The target was dihydrofolate reductase from Pamexvirus.

Target sequence: MKLILAVSRDGFLASGPDDDMRWTGPADKYAFRLLTLSDGEPLLAGKQTARLMPPLPGRDIVHLSRSTLPLDMAGRLMREAWLIGGPTIAMEALRLGLVHRAFIHRTQHVLGEGIPFAPLRELLPKEPWGFVKNDALVIELYREDQQWPAR

Starting minibinder sequence: MSEIVKKFLEILAKEWDKDEDGVLKNPKNSQSIIIAVLQNKADSKEHADELIEEFKKEFPKFIKRVNSR

The predicted pose of the binder on its target:
Amino acid sequence: MKLILAVSRDGFLASGPDDDMRWTGPADKYAFRLLTLSDGEPLLAGKQTARLMPPLPGRDIVHLSRSTLPLDMAGRLMREAWLIGGPTIAMEALRLGLVHRAFIHRTQHVLGEGIPFAPLRELLPKEPWGFVKNDALVIELYREDQQWPAR
Amino acid sequence: MSEIVKKFLEILAKEWDKDEDGVLKNPKNSQSIIIAVLQNKADSKEHADELIEEFKKEFPKFIKRVNSR
């Protein structure tokens, strides 16, 4: 799976479980749109993330669940799908070695509190494979040919 | 021009945010996002550098074409 997540400037993935991710801003939404449309692969989300997502024209959202599409099954059958969250499922996918690409969008917004990024960051390679920076965000790319902690 | 750069410029033509006058918004920011796409699609760092260099040559021409319509 390919992981894609946004992070606040002060190191949070979300303000809490009911966060609709509006704080990430238009630059993150635009980057998310272009990246996820670049290869025509579906989006994978946990129940809470899928419920809170706005309509995404041109992209199919598939719900992960233990009963219908467990994470390990999705990792085998949908290897190139975009895993968009939530943070709990992202952590589990990383621990199981199911993530071979990760995009981390570092935004300028300060949340002050929430679900911390640091535990997830420890499951990624020490350095990005590549990155880009613009006025609004930094996009970090992590790839399968690096040293992954859980692989 | 490589097929990867050509195909992604075609996606851009459809998906780029435009202002109310039909002019492409934030071309420098969009350039950064495309470089991230090319890094993801490349076979290696050397291939990524080649794709990025080609894209940087083609991007001003692409902007001119889209804005002239």
């Amino acid at each position: 799976m390919k992981l894609i997540l946004a992070v606040s400037r002060d190191g949070f993935l979300a303000s809490g479980p009911d966060d609709d991710m509006r704080w990430t801003g238009p630059a993150d939404k635009y980057a998310f749109r272009l990246l996820t449309l670049s290869d025509g692969e579906p989006l994978l989300a946990g129940k809470q993330t899928a419920r809170l997502m706005p309509p995404l024209p041109g992209r199919d959202i598939v719900h992960l669940s233990r009963s219908t599409l467990p994470l390990d099954m999705a990792g085998r059958l949908m290897r190139e799908a975009w895993l968009i969250g939530g943070p709990t499922i992202a952590m589990e996918a990383l621990r199981l070695g199911l993530v071979h690409r990760a995009f981390i969008h570092r935004t300028q917004h300060v949340l002050g509190e929430g679900i911390p990024f640091a535990p997830l960051r420890e499951l990624l390679p020490k350095e990005p494979w590549g990155f880009v920076k613009n006025d609004a965000l930094v996009i970090e790319l992590y790839r399968e040919d690096q040293q992954w902690p859980a692989r | 021009m490589s097929e990867i750069v050509k195909k992604f410029l075609e996606i851009l033509a459809k998906e780029w945010d435009k202002d109310e006058d039909g002019v492409l918004k934030n071309p420098k920011n969009s350039q950064s996002i495309i470089i991230a796409v090319l890094q993801n699609k490349a076979d290696s760092k050397e291939h990524a550098d080649e794709l990025i260099e080609e894209f940087k040559k083609e991007f001003p021409k692409f902007i001119k074409r889209v804005n002239s319509r």

All complexes were modelled, and all binding outcomes were predicted from them rather than measured.

## Mutant 1: Ser30Ala

Introducing Ser30Ala gave tighter predicted binding than the starting design. The serine, in binder helix 2, had hydrogen-bonded to target Tyr30, whereas alanine made no lasting contact. Binder Asp17 took up a hydrogen bond to that tyrosine and lost its salt bridge to target Arg33, so removing the hydroxyl may have freed the tyrosine for another partner. This mutant became the parent sequence, the basis for further edits.

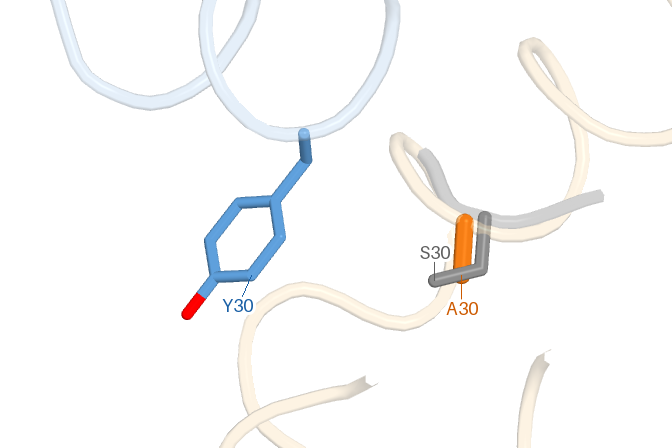
Ser30Ala beside target Tyr30, with the old side chain in gray, the new one in orange and the target in blue. Dashes in these pictures mark polar contacts in a single prediction; the text goes by what most predictions agree on, which may be fewer bonds.

## Mutant 2: Ala48Ile

With Ala48Ile, predicted binding went down sharply. Alanine in helix 3 had rested against target Trp129, and the mutant could not be placed reliably on the target. The site probably lacked room for a larger, branched side chain.

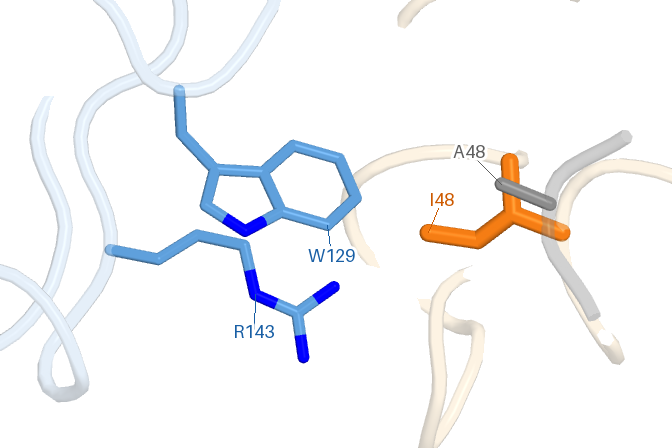
Ala48Ile with target Trp129 and Arg143.

## Mutant 3: Gln39Tyr

The result of Gln39Tyr was that modelled binding deteriorated. Tyrosine in helix 2 kept the glutamine's packing against target Trp129 and its backbone hydrogen bond to target Arg143, but touched target Val132 instead of Gly130. Binder Lys41 also lost its packing against target Ser38. The rigid ring may have fitted less well than a flexible chain.

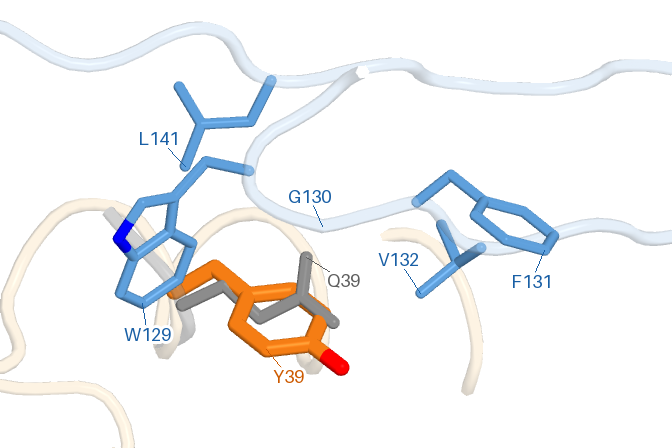
Gln39Tyr with target Trp129, Gly130 and Val132.

## Mutant 4: Lys7Glu

Against the target, Lys7Glu made for an essentially unchanged binder in the prediction. Lysine in helix 1 had hydrogen-bonded to the backbone of target Ser38, while glutamate found no stable partner. That bond apparently contributed little, and the parent sequence was retained.

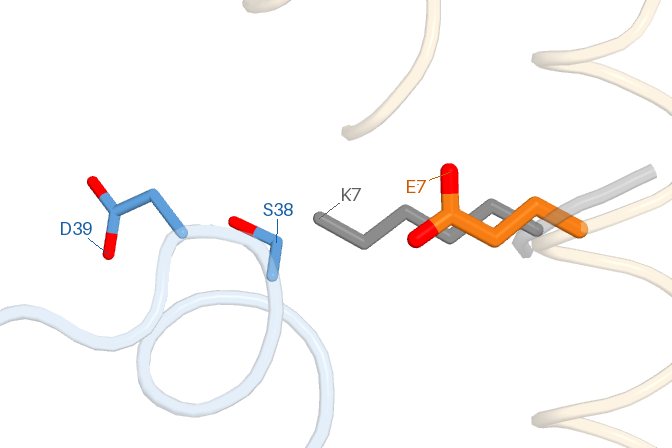
Lys7Glu near target Ser38 and Asp39.

## Mutant 5: Gln39Met

Relative to the parent sequence, Gln39Met made the predicted interaction neither stronger nor weaker. Methionine preserved the glutamine's contacts and also reached target Phe131, while binder Lys7 lost its bond to target Ser38. The added packing brought no evident net benefit, and the edit was not kept.

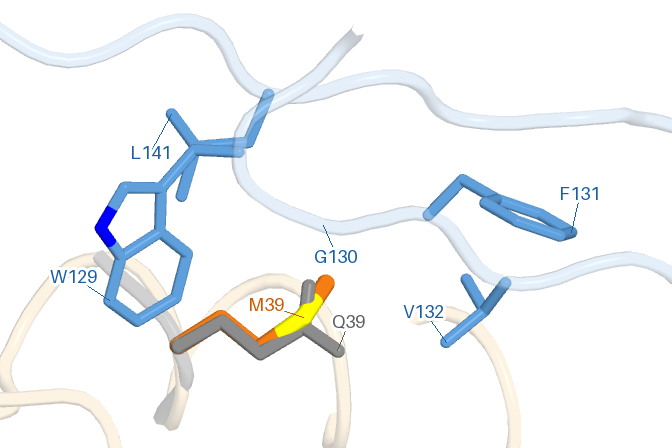
Gln39Met with target Trp129, Gly130 and Phe131.

## Mutant 6: Lys45Thr

Once Lys45Thr was introduced, the design was predicted to be a far weaker binder. Lysine in helix 3 had both lain against target Trp129 and hydrogen-bonded to its backbone. Threonine only grazed that residue, and was probably too short to replace either the lysine's hydrocarbon stem or its terminal amine.

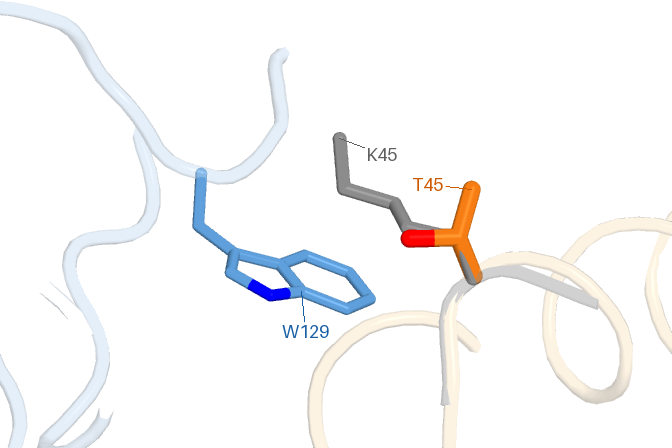
Lys45Thr beside target Trp129.

## Mutant 7: Phe8Gln

Introducing Phe8Gln led to tighter computed binding. Glutamine in helix 1 packed against target Ser38, as phenylalanine had, and added a hydrogen bond to its backbone, while binder Lys7 lost its own. Binder Ile11 gained contacts with target Leu37 and Ser38, and binder Leu12 with target Leu34. An amide plausibly suited this polar site better than a ring, and the edit was carried forward.

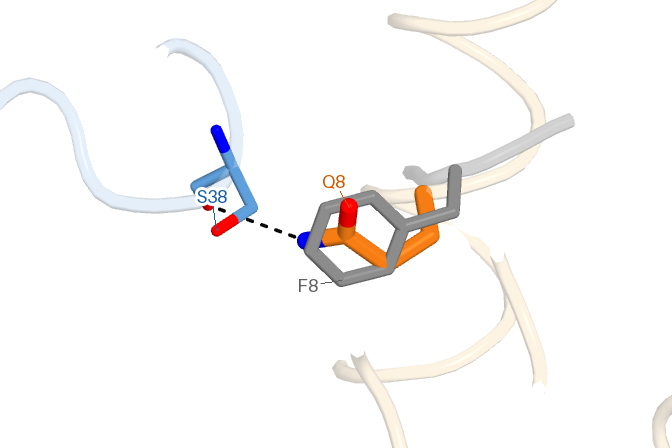
Phe8Gln beside target Ser38.

## Mutant 8: Trp16Phe

With Trp16Phe, predicted binding went up. Tryptophan in helix 1 had leaned on target Tyr30, but phenylalanine made no persistent contact. Instead, binder Asp19 packed against the tyrosine and hydrogen-bonded to it, and binder Glu15 packed against target Arg33. The smaller ring may have let the neighbouring loop approach the target. The edit joined the parent sequence.

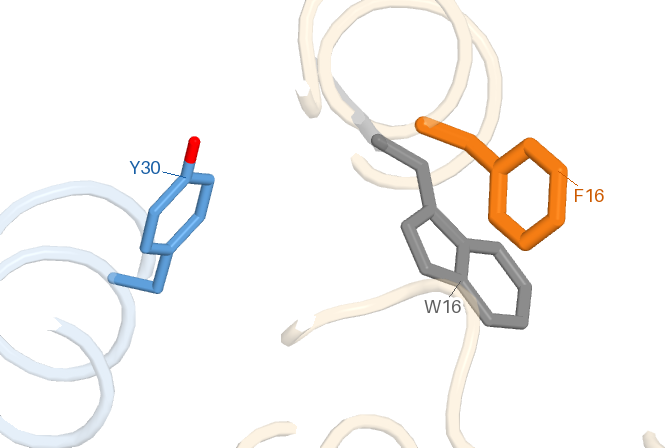
Trp16Phe with target Tyr30.

## Mutant 9: Lys41Leu

The upshot of Lys41Leu was a deterioration in predicted binding. Lysine in helix 2 had hydrogen-bonded to the backbone of target Ser38, whereas leucine merely brushed target Ser38 and Asp39. Binder Asp17 also replaced Glu15 as the salt-bridge partner of target Arg33. The position appeared to need a hydrogen-bond donor, which the leucine side chain lacked.

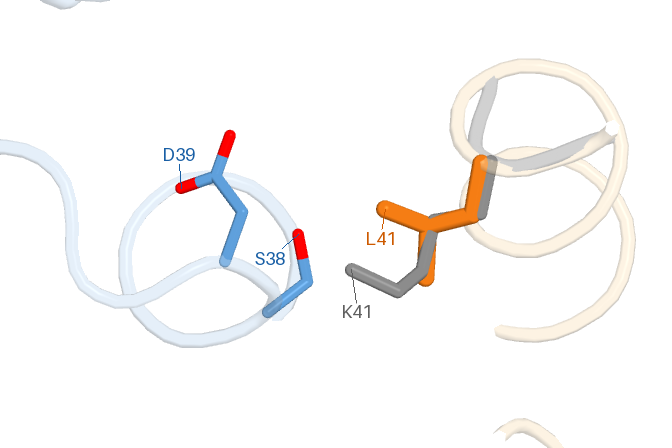
Lys41Leu near target Ser38 and Asp39.

## Mutant 10: Ser44Asp

Ser44Asp made for a binder with about the same expected affinity for the target. Serine at this loop position scarcely met target Trp129, and aspartate made only marginal contact with it and with target Arg143. Binder Asp43 gained a backbone hydrogen bond to that arginine without evident benefit, and the edit was set aside.

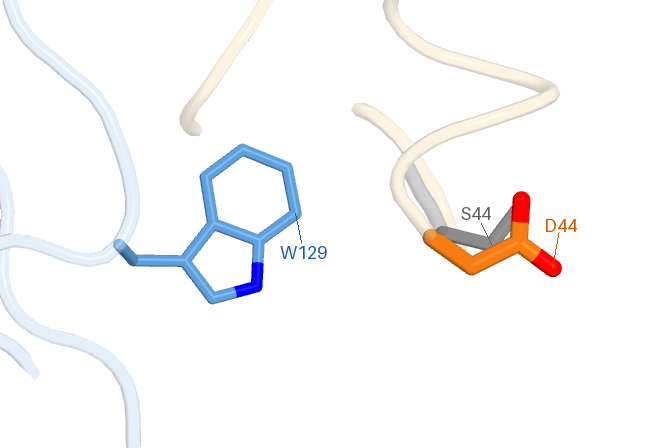
Ser44Asp near target Trp129.

## Mutant 11: Asp19Leu

Relative to the parent sequence, Asp19Leu weakened the modelled interaction. The loop aspartate had packed against target Tyr30 and hydrogen-bonded to it, while leucine only skimmed target Arg33. Binder Glu20 and Asp21 also lost their hydrogen bonds to the tyrosine, suggesting that the aspartate helped position the whole loop.

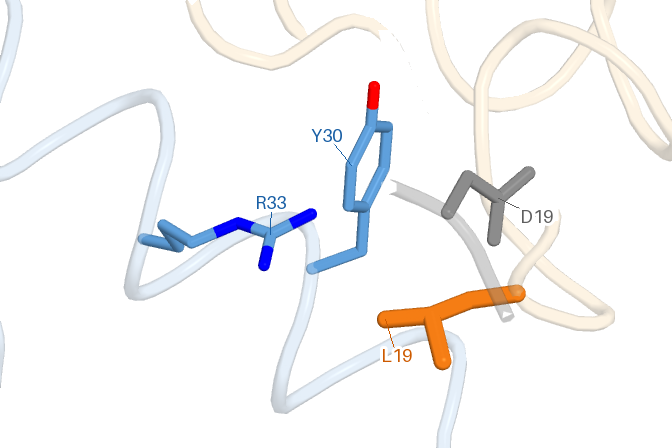
Asp19Leu with target Tyr30 and Arg33.

## Mutant 12: Gln39Met

Once Gln39Met was introduced into the parent sequence that now carried Gln8 and Phe16, the design became a weaker predicted binder. Methionine again added contact with target Phe131, but this time binder Asp19 lost its hold on target Tyr30, and binder Glu15 its packing against target Arg33. These distant losses may explain why a previously neutral edit now had a cost.

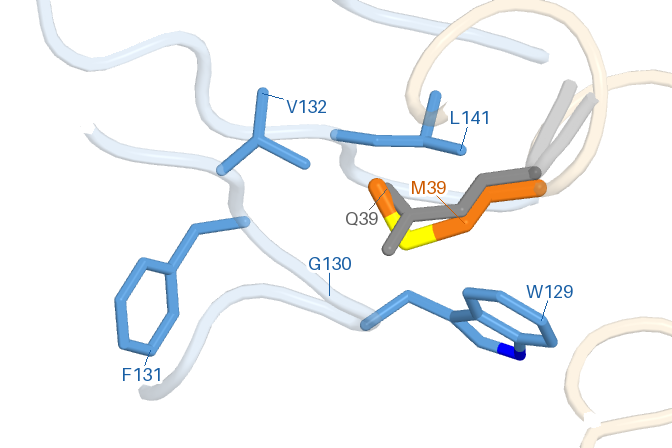
Gln39Met with target Trp129, Gly130 and Phe131.

## Mutant 13: Ala42Gln

Introducing Ala42Gln produced much looser predicted binding. This loop residue kept its backbone hydrogen bond to target Arg143, so the local contacts did not explain the drop. Farther away, binder Glu15 lost packing against target Arg33 and Leu34, and binder Asp19 lost its bond to target Tyr30. The longer side chain may have shifted how the binder sat.

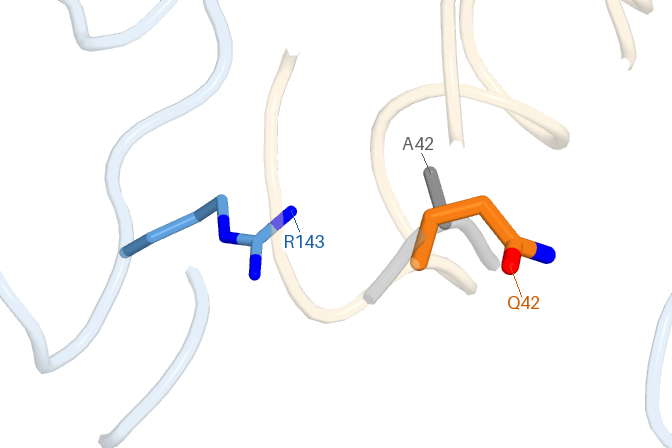
Ala42Gln beside target Arg143.

## Mutant 14: Asn40Gln

With Asn40Gln, computed binding went down. Asparagine in helix 2 had hydrogen-bonded to target Arg101 through both backbone and side chain. Glutamine kept the backbone bond and the packing against target Phe103, and added target Leu141, but lost the side-chain bond. Its extra methylene probably carried the amide out of position.

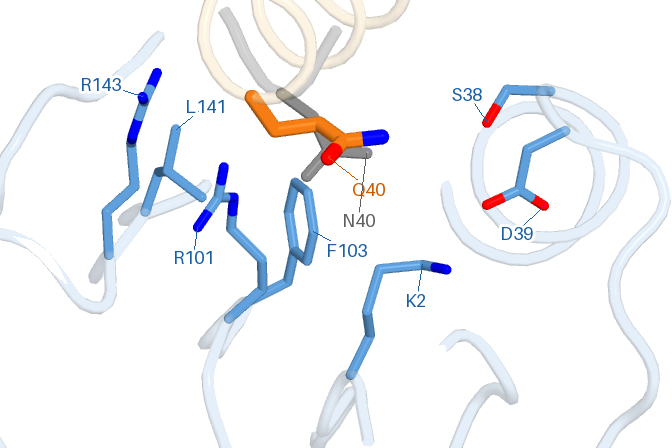
Asn40Gln with target Arg101, Phe103 and Leu141.

## Mutant 15: Asp19Phe

The outcome for Asp19Phe was that predicted binding deteriorated. Phenylalanine lay against target Tyr30 and Arg33, but the hydrogen bonds to the tyrosine from this position and from the backbone of binder Glu20 disappeared. Together with the leucine mutant, this suggested that hydrophobic bulk could not replace the polar contact.

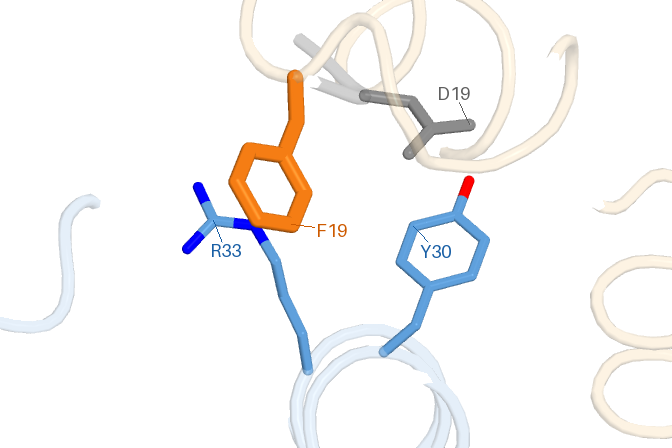
Asp19Phe with target Tyr30 and Arg33.

## Mutant 16: Asp21Tyr

Against the target, Asp21Tyr made for a worse binder in the prediction. The loop aspartate had touched target Pro26 and Tyr30 and hydrogen-bonded to the latter, whereas the new ring met only the proline. A compact carboxylate seemed better able to engage the target's tyrosine.

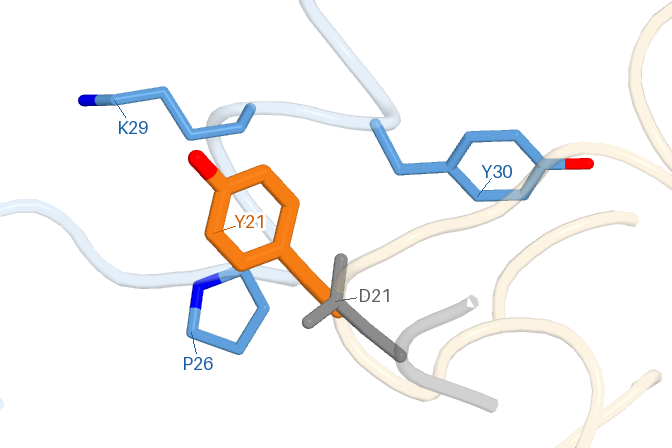
Asp21Tyr with target Pro26, Lys29 and Tyr30.

## Mutant 17: Gln39Arg

Relative to the parent sequence, Gln39Arg left the predicted interaction about as strong as before. Arginine retained the contacts with target Trp129 and Arg143, and exchanged packing against target Gly130 for a hydrogen bond to the backbone of target Phe131. The exchange appeared roughly even, and glutamine was kept.

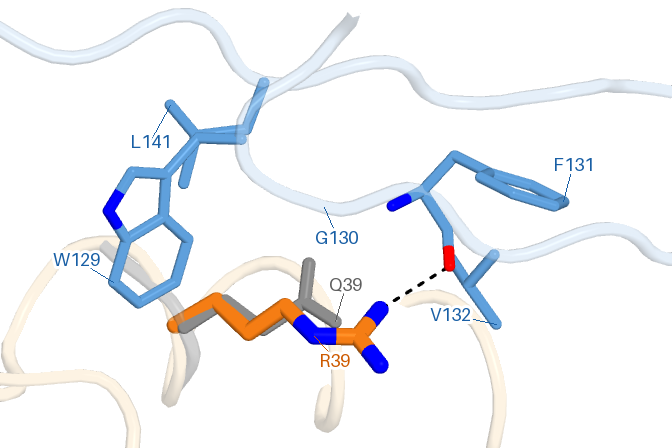
Gln39Arg with target Trp129, Gly130 and Phe131.

## What the predictions favored

The best design combined Ser30Ala, Phe8Gln and Trp16Phe, and was predicted to bind far better than the start.

Final sequence: MSEIVKKQLEILAKEFDKDEDGVLKNPKNAQSIIIAVLQNKADSKEHADELIEEFKKEFPKFIKRVNSR

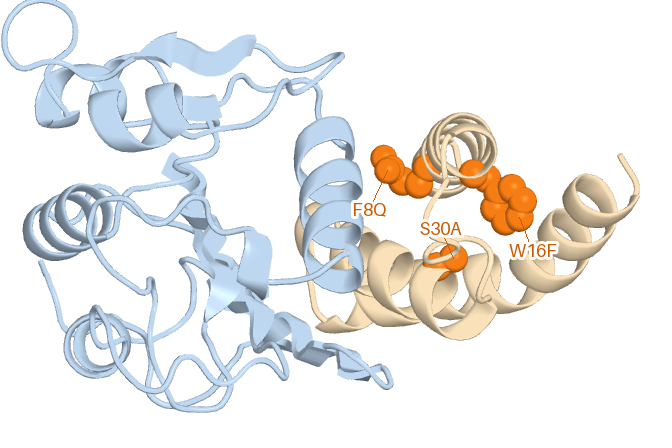
The final complex, with the target in pale blue, the binder in pale orange and the side chains changed by Phe8Gln, Trp16Phe and Ser30Ala as orange spheres.

Binder helix 2 supplied hydrophobic packing through Ile33, Ile35, Ala36 and Val37, against target residues including Leu34, Leu35, Val132 and Ile139, although no mutant tested these positions. Around them, the predictions favored well-placed polar groups: binder Gln8 and Lys41 for the backbone of target Ser38, binder Asn40 for target Arg101, and binder Asp19 and Asp21 for target Tyr30. Near that tyrosine, they also favored the smaller Phe16 and Ala30 in the binder, even though neither held a target contact.

At target Trp129 and Arg143, the predictions favored a long lysine at binder position 45, small alanines at 42 and 48, and glutamine or arginine at 39, where methionine was tolerated in only one background. They argued against enlarging those alanines, shortening binder Lys45, lengthening binder Asn40, placing tyrosine at binder position 39, or trading the hydrogen bonds of binder positions 19, 21 and 41 for hydrophobic or aromatic bulk.